# Mutations in a minibinder against a GreA/GreB domain protein

The target was a transcription elongation factor GreA/GreB C-terminal domain-containing protein from Pseudomonadota.

Target sequence: MATTTLDERLLSELDHVRLSALVRRNPTAADGPLERLLDGASTVPPCDVPPDIVTMHSQVQVADPTTGERSLLILAYPTEADPATGRVSVLSPVGVALLGLRVGETASWTTPDGRHHGARVEAIPYQPEASGDHTG

Starting binder sequence: SRVIRAEVLVVRIIAGFIFVKIEDEEGTERWPSYNDEKADVERGDILSFILFEKSGQYYIERDYNN

Predicted structure:
């Protein structure tokens, strides 16, 4: 779950609609971090999404703010998730923490074992909206 | 939550998060997050896990009481 002081995220209208539907059909996501993020989010049309915002299906380079260790991941819907290829579910702690963040911002989360993790968004090598791909 | 016996097929670490692909005795494949700071499992292990779901995401822990 994201713990930043900037709770309001910016999403595309398409992502917001699709993610709202995901929450509705997944009872264990009710009252969870994704639903809270969606409730607080601002939305814009896909063509107006700034290119430095993490969106669904974005390829995101992240770094551990303490160690500098870098990872590359793709934000995915749960049925598309495949960690073997770096595709992480938006419902995972890291996925929900990154959605709607800007390059340069840091997300934090706590895993169920109580440990704290963080990731700084370093770059977005691929964002569908910037590439003209609004099908998601 | 429930206890399952499953084979570890893949271990992946992404942004410090451990994901483990498992196949249970019924042939069901899942990609839970491993709920421990260290991945003390490796490909080919056949172990008992506690499987649970939180916020739409599956997690596993080792079941040392089997």
């Amino acid at each position: 779950m994201a713990t930043t002081t900037l709770d309001e995220r910016l999403l595309s209208e398409l992502d917001h609609v699709r993610l709202s539907a995901l929450v509705r059909r997944n009872p264990t996501a009710a009252d969870g971090p994704l639903e809270r993020l969606l409730d607080g989010a601002s939305t814009v049309p896909p063509c107006d999404v700034p290119p430095d915002i993490v969106t669904m299906h974005s390829q995101v380079q992240v770094a551990d703010p303490t160690t500098g260790e870098r990872s590359l991941l793709i934000l995915a819907y749960p049925t598309e998730a495949d960690p073997a290829t770096g595709r992480v579910s938006v419902l995972s702690p890291v996925g929900v923490a990154l959605l709607g963040l800007r390059v340069g911002e840091t997300a934090s989360w706590t895993t169920p074992d109580g440990r704290h993790h963080g990731a700084r968004v370093e770059a977005i090598p691929y964002q569908p909206e910037a590439s003209g791909d609004h099908t998601g | 939550s429930r206890v399952i016996r499953a084979e570890v097929l893949v271990v992946r670490i992404i942004a410090g998060f451990i994901f483990v692909k498992i196949e249970d005795e019924e042939g069901t494949e899942r990609w839970p997050s491993y709920n421990d700071e260290k991945a003390d499992v490796e490909r080919g292990d056949i172990l008992s896990f506690i499987l649970f779901e939180k916020s739409g995401q599956y997690y596993i822990e080792r079941d040392y009481n089997n």

All structures and outcomes here were computed rather than measured, and real binding may differ.

1. Arg12Val, in the binder's first strand, was predicted to improve binding. Arginine had packed against target Pro83 and Ala84 and hydrogen-bonded to their backbone. Valine kept only the packing, suggesting that those bonds were dispensable. Binder Phe17 also gained contact with target Val94 and His117, and the binder's Asp36 backbone bonded to target Arg115. This design became the template, the best so far and the basis for further mutations.

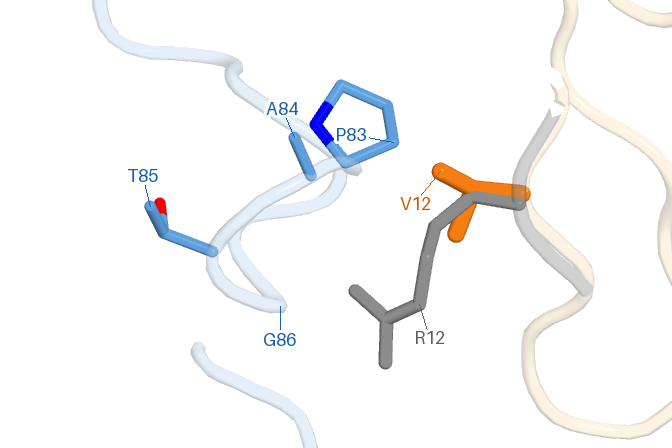
Arg12Val beside target Pro83 and Ala84, with the old side chain gray, the new one orange and target residues blue. Throughout, dashed lines are the polar contacts of just the one model drawn; a bond that most other predictions lack is treated as absent in the text.

2. Ile14Trp was predicted to weaken binding greatly. Isoleucine, also in the first strand, had rested against target Leu73, Pro83, Gly86 and Val88. With tryptophan the binder could not be placed reliably, perhaps because the indole was too large for this hydrophobic patch.

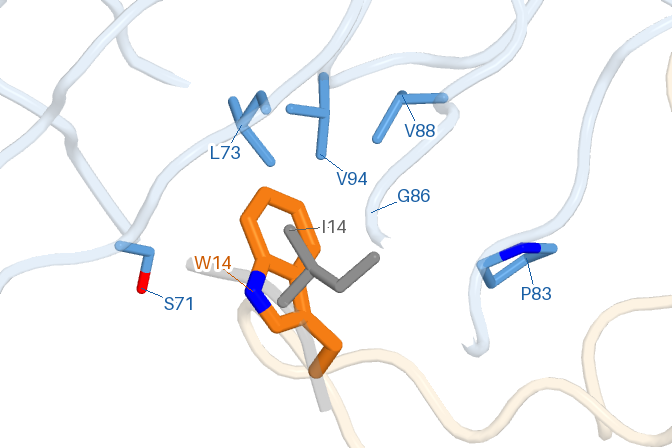
Ile14Trp with target Leu73, Pro83 and Val88.

3. Ser55Leu, in a binder loop, was predicted to impair binding. Leucine preserved serine's backbone hydrogen bond to target Thr28 and its contact with target Pro33, but binder Gly56 lost its bond to the Thr28 backbone. The larger side chain may have displaced the loop.

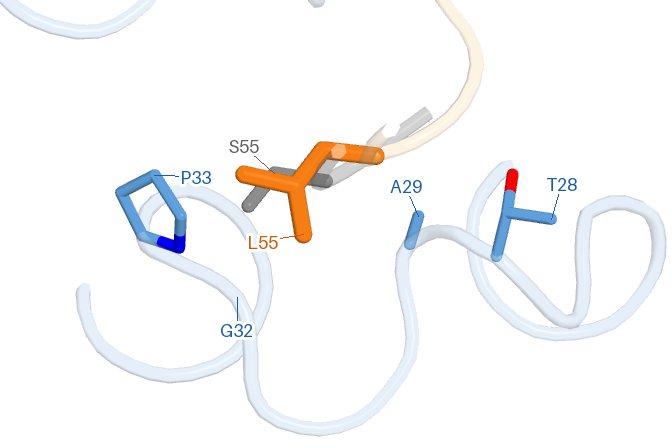
Ser55Leu near target Thr28 and Pro33.

4. With Gly56Glu, binding was predicted to weaken sharply. Glycine had bonded backbone to backbone with target Thr28, whereas the mutant had no well-defined position on the target. The loop may need glycine's small size or unusual backbone freedom.

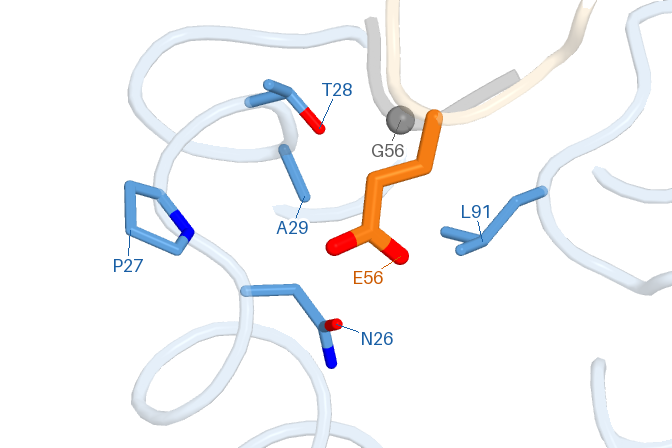
Gly56Glu with target Asn26, Thr28 and Leu91.

5. Phe17Lys + Asp36Glu was predicted to impair binding severely. In the template, second-strand Phe17 lay against target Pro93, Val94, Trp109, Thr111 and His117, while the backbone of loop residue Asp36 bonded to target Arg115. The mutant gave no dependable complex. Burying a charge in a largely nonpolar site is costly, although this pair alone could not establish the cause.

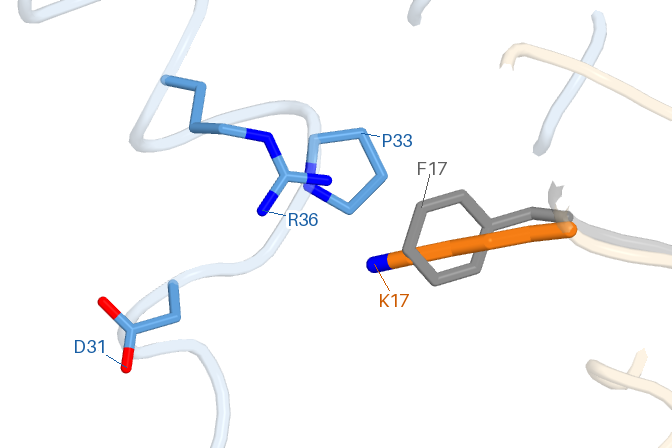
Phe17Lys, with the template superposed on the mutant, near target Asp31, Pro33 and Arg36.

6. Asp36Glu alone was predicted to leave binding about the same. The backbone bond to target Arg115 gave way to a glancing contact, and binder Asn35 lost its hydrogen bond to target Asp113. This tolerance pointed to Lys17 as the main liability in the preceding design. The template kept Asp36.

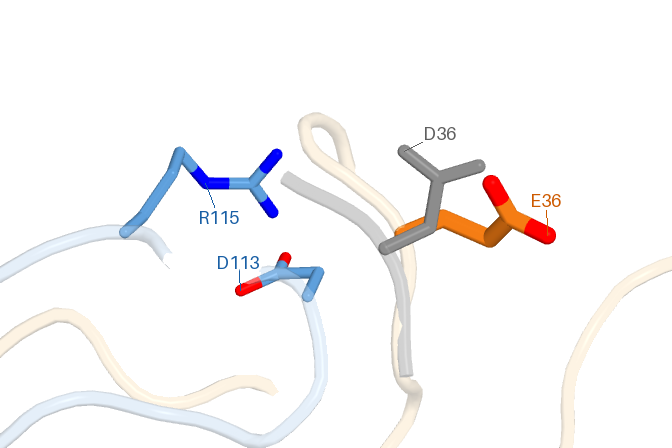
Asp36Glu beside target Asp113 and Arg115.

7. Ser55Tyr + Gly56Trp was predicted to weaken binding. Both original residues had bonded to the backbone of target Thr28, and with the aromatic pair the binder's placement became uncertain. Crowding was a plausible cause, but neither mutation could be blamed individually.

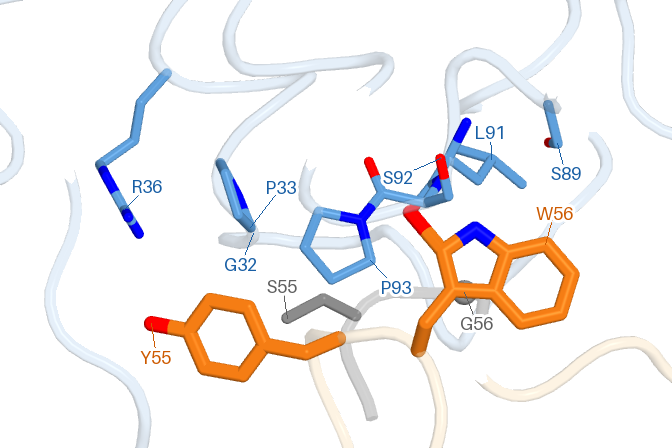
Ser55Tyr + Gly56Trp with target Pro33, Leu91 and Pro93.

8. For Lys54His + Ser55Asp, predicted binding hardly changed, and the pair was not retained. Histidine, in the fourth strand, took over lysine's packing against target Pro112. Aspartate stayed against target Pro33 but lacked serine's backbone bond to target Thr28.

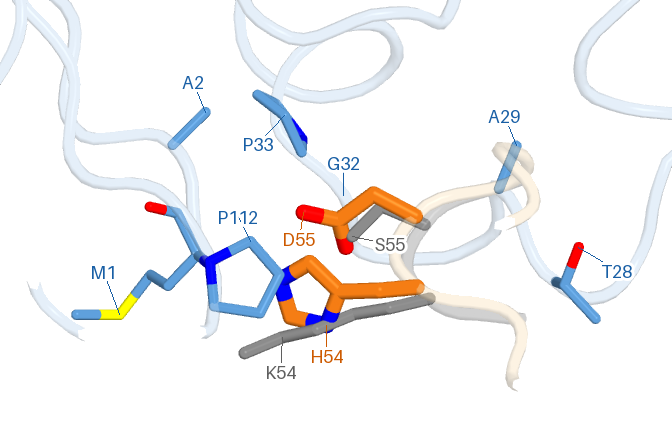
Lys54His + Ser55Asp with target Thr28, Pro33 and Pro112.

9. Ile14Arg was predicted to impair binding. Isoleucine's packing around target Leu73 and Val88 was replaced by no trustworthy arrangement. A long, charged side chain probably matched these nonpolar strand residues poorly in both shape and chemistry.

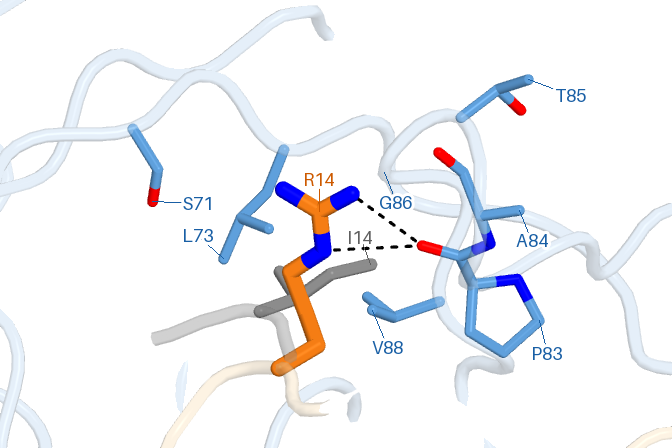
Ile14Arg near target Leu73, Pro83 and Val88.

10. Asn35Leu + Asp36Ala + Ser55Asp was predicted to strengthen binding and became the template. Leu35 gave up asparagine's hydrogen bond to target Asp113 but packed against both that residue and target Pro112. Ala36 lost the backbone bond to target Arg115, while Asp55 kept serine's contacts. Binder Phe19 and Glu37 lost their packing against target Val88 and Arg115, respectively. Leucine's nonpolar contact may have outweighed these losses, but its contribution was not isolated.

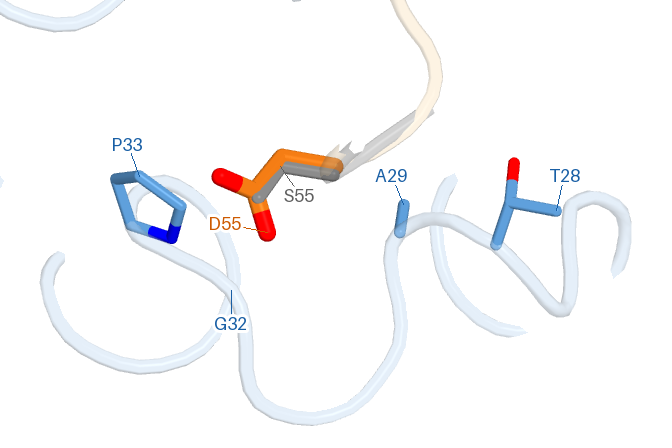
Ser55Asp beside target Thr28 and Pro33.

11. Asp55Ile was predicted to weaken binding drastically. Aspartate had touched target Pro33 and bonded through its backbone to target Thr28; with isoleucine, no convincing complex emerged. Branching at the beta carbon, next to the backbone, may have disfavored the loop's conformation.

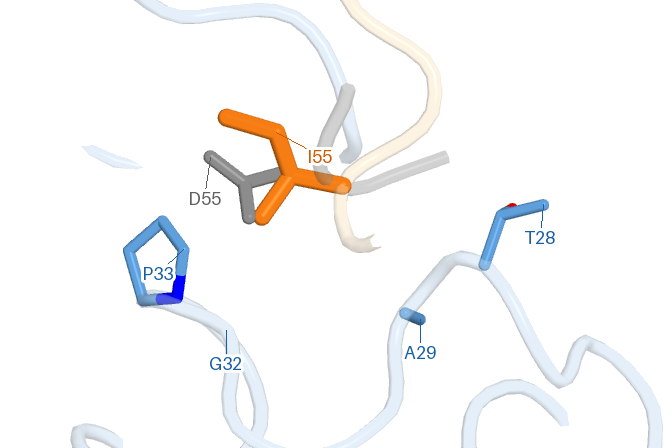
Asp55Ile near target Thr28 and Pro33.

12. Glu53Asp had little predicted effect on binding and was not carried forward. The shorter acid in the fourth strand still packed against and hydrogen-bonded to target Thr28, suggesting some latitude in side-chain length.

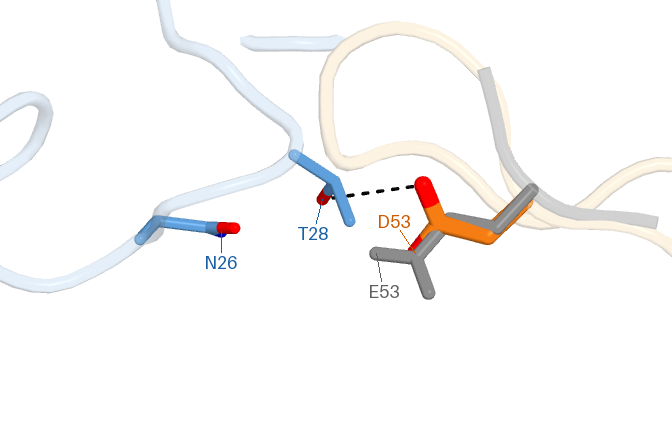
Glu53Asp with target Asn26 and Thr28.

13. Ser33Ile was predicted to improve binding, and it joined the template. Serine in this binder loop had made no consistent contact, whereas isoleucine reached target Pro93, and binder Phe19 regained target Val88. The benefit probably came from enlarging the hydrophobic interface.

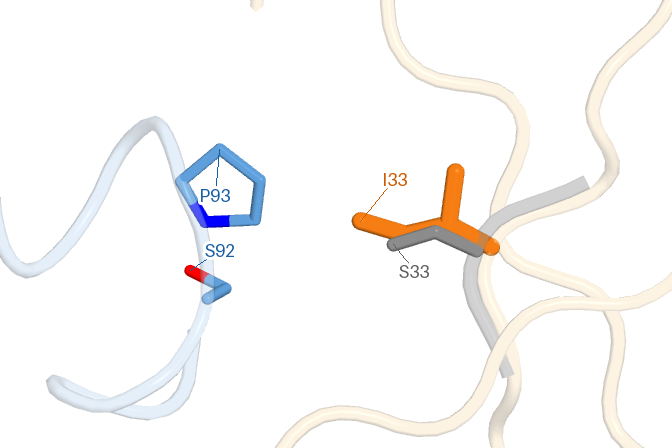
Ser33Ile beside target Ser92 and Pro93.

14. Ile14Asn was predicted to impair binding greatly. Where isoleucine had covered target Leu73, Pro83, Gly86 and Val88, asparagine left the binder's position unresolved. Since the two are broadly similar in size, the site appeared to require nonpolar character as well as fit.

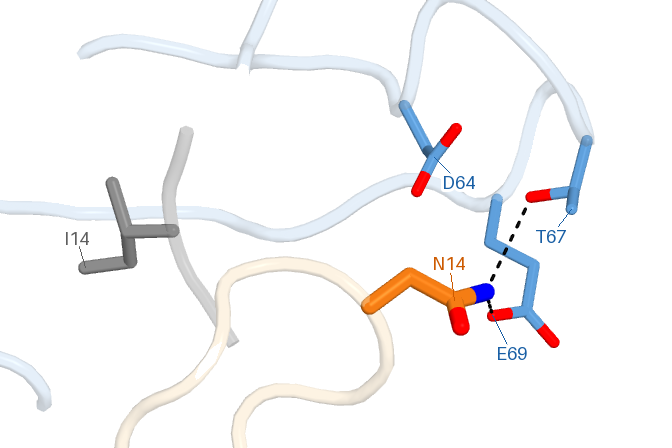
Ile14Asn, with the template superposed on the mutant, near target Asp64, Thr67 and Glu69.

15. Glu61Lys was predicted to leave binding essentially unchanged and was not kept. Neither side chain at this fifth-strand position engaged the target consistently, which probably explained why reversing the charge mattered so little.

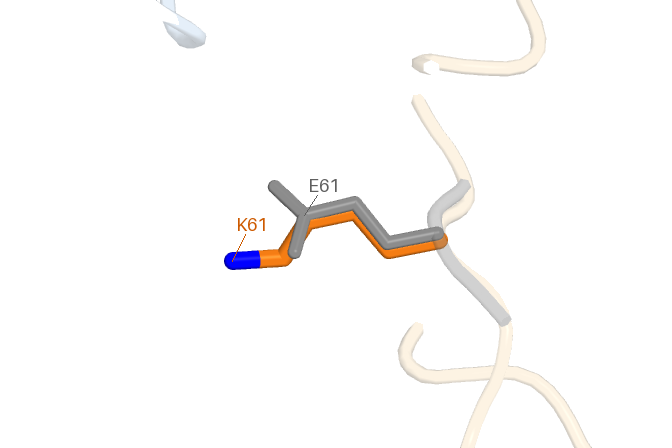
Glu61Lys, with no target residue near enough to be drawn.

16. Phe17Met + Glu53Gln was predicted to strengthen binding, and both mutations entered the template. Methionine lost phenylalanine's contact with target Pro93 but retained target Val94, Trp109, Thr111 and His117. Glutamine preserved the hydrogen bond and packing with target Thr28, and binder Leu35 gained target Thr111. Methionine's flexibility, the removal of a charge, or both could have helped.

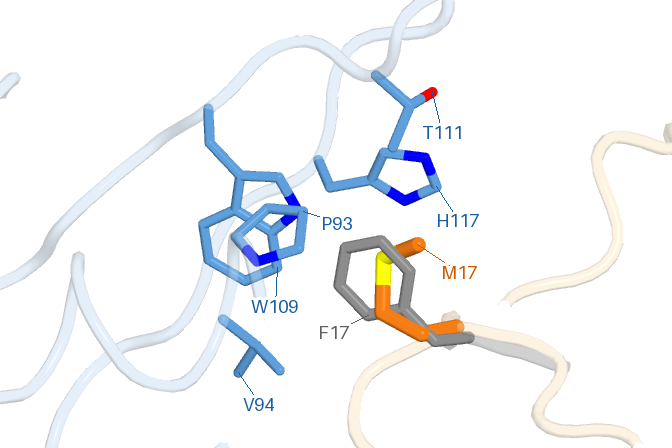
Phe17Met with target Val94, Trp109, Thr111 and His117.

17. With Asp55Thr, binding was predicted to weaken severely, although contacts with target Thr28 and Pro33 persisted. Elsewhere, binder Ile33 lost target Pro93, and binder Leu35 lost target Thr111 and Pro112, while binder Val12, Trp31 and Pro32 gained contacts along the target's Asp82 to Ala84 loop. Threonine, beta-branched like isoleucine, may have shifted how the whole binder sat.

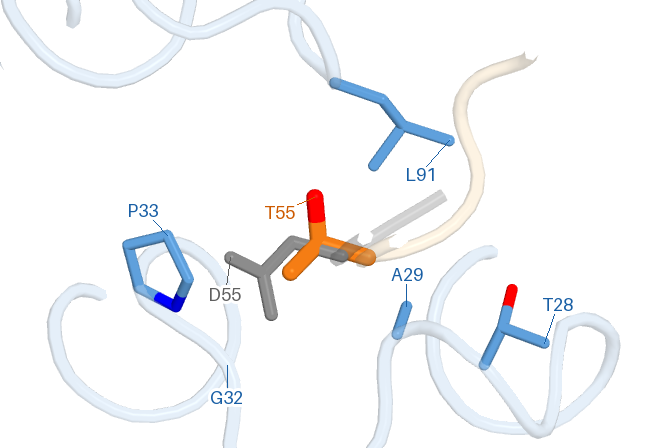
Asp55Thr near target Thr28, Pro33 and Leu91.

18. Asp55Asn left predicted binding much as it was, so the template kept aspartate. The amide made the same contacts with target Thr28 and Pro33, suggesting that shape and polarity mattered more here than charge.

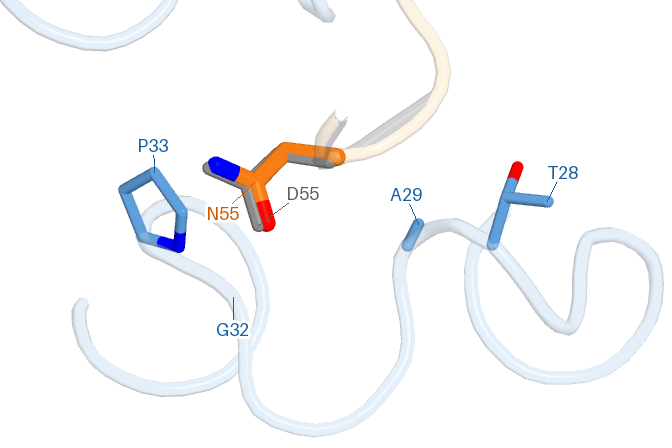
Asp55Asn beside target Thr28 and Pro33.

19. Met17Leu + Pro32Ala + Ala36Lys was predicted to make little difference to binding and was not adopted. Leu17 retained target Val94, Trp109 and His117, but both it and binder Leu35 lost target Thr111, and binder Ile14 lost target Gly86. Binder position 32 still made no regular contact, and position 36 still only grazed target Asp113 and Arg115. Leucine seemed an adequate hydrophobic substitute, though opposing effects could have cancelled.

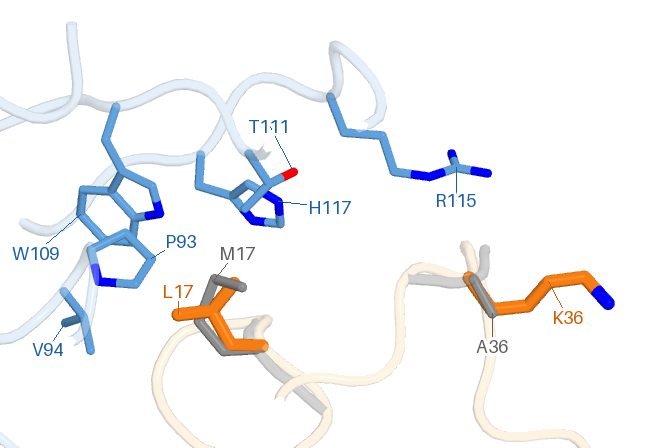
Met17Leu + Ala36Lys with target Val94, Trp109, Arg115 and His117.

Design 16 was the best overall, with a confidently modelled interface and predicted binding far stronger than at the start. It carried Arg12Val + Phe17Met + Ser33Ile + Asn35Leu + Asp36Ala + Glu53Gln + Ser55Asp.

Final binder sequence: SRVIRAEVLVVVIIAGMIFVKIEDEEGTERWPIYLAEKADVERGDILSFILFQKDGQYYIERDYNN

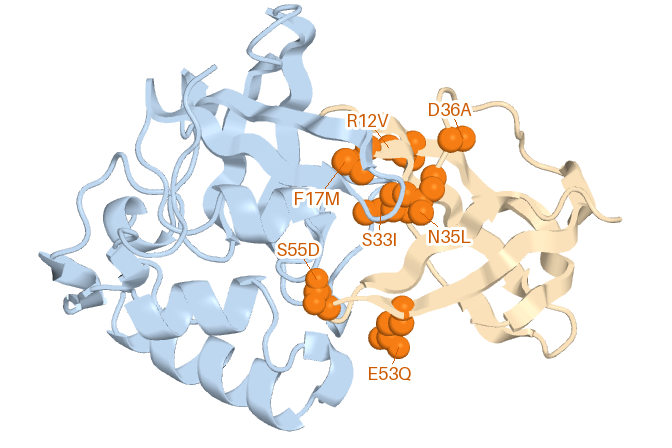
The final complex, with the target pale blue, the binder pale orange and side chains that differ from the start as orange spheres.

Against this target, the predictions favor a binder face of moderately sized hydrophobic side chains. Binder Ile14 covers target Leu73 and Val88, and position 17 suits methionine, and probably leucine, against target Val94 and Trp109. Around them, binder Val12, Phe19 and Trp31 meet target Pro83, while binder Ile33 reaches target Pro93 and binder Leu35 lies along target Thr111 to Asp113. Binder Phe52, Lys54 and Tyr59 add packing against target Pro112.

At target Thr28, the predictions favor hydrogen bonds from a polar side chain at binder position 53 and from the neighboring loop backbone, with serine, aspartate or asparagine at 55 and glycine at 56. They disfavor bulky or polar replacements at binder position 14, lysine at 17, large hydrophobic or beta-branched residues at 55, and the replacements tried for Gly56. Binder positions 36 and 61 appear more tolerant.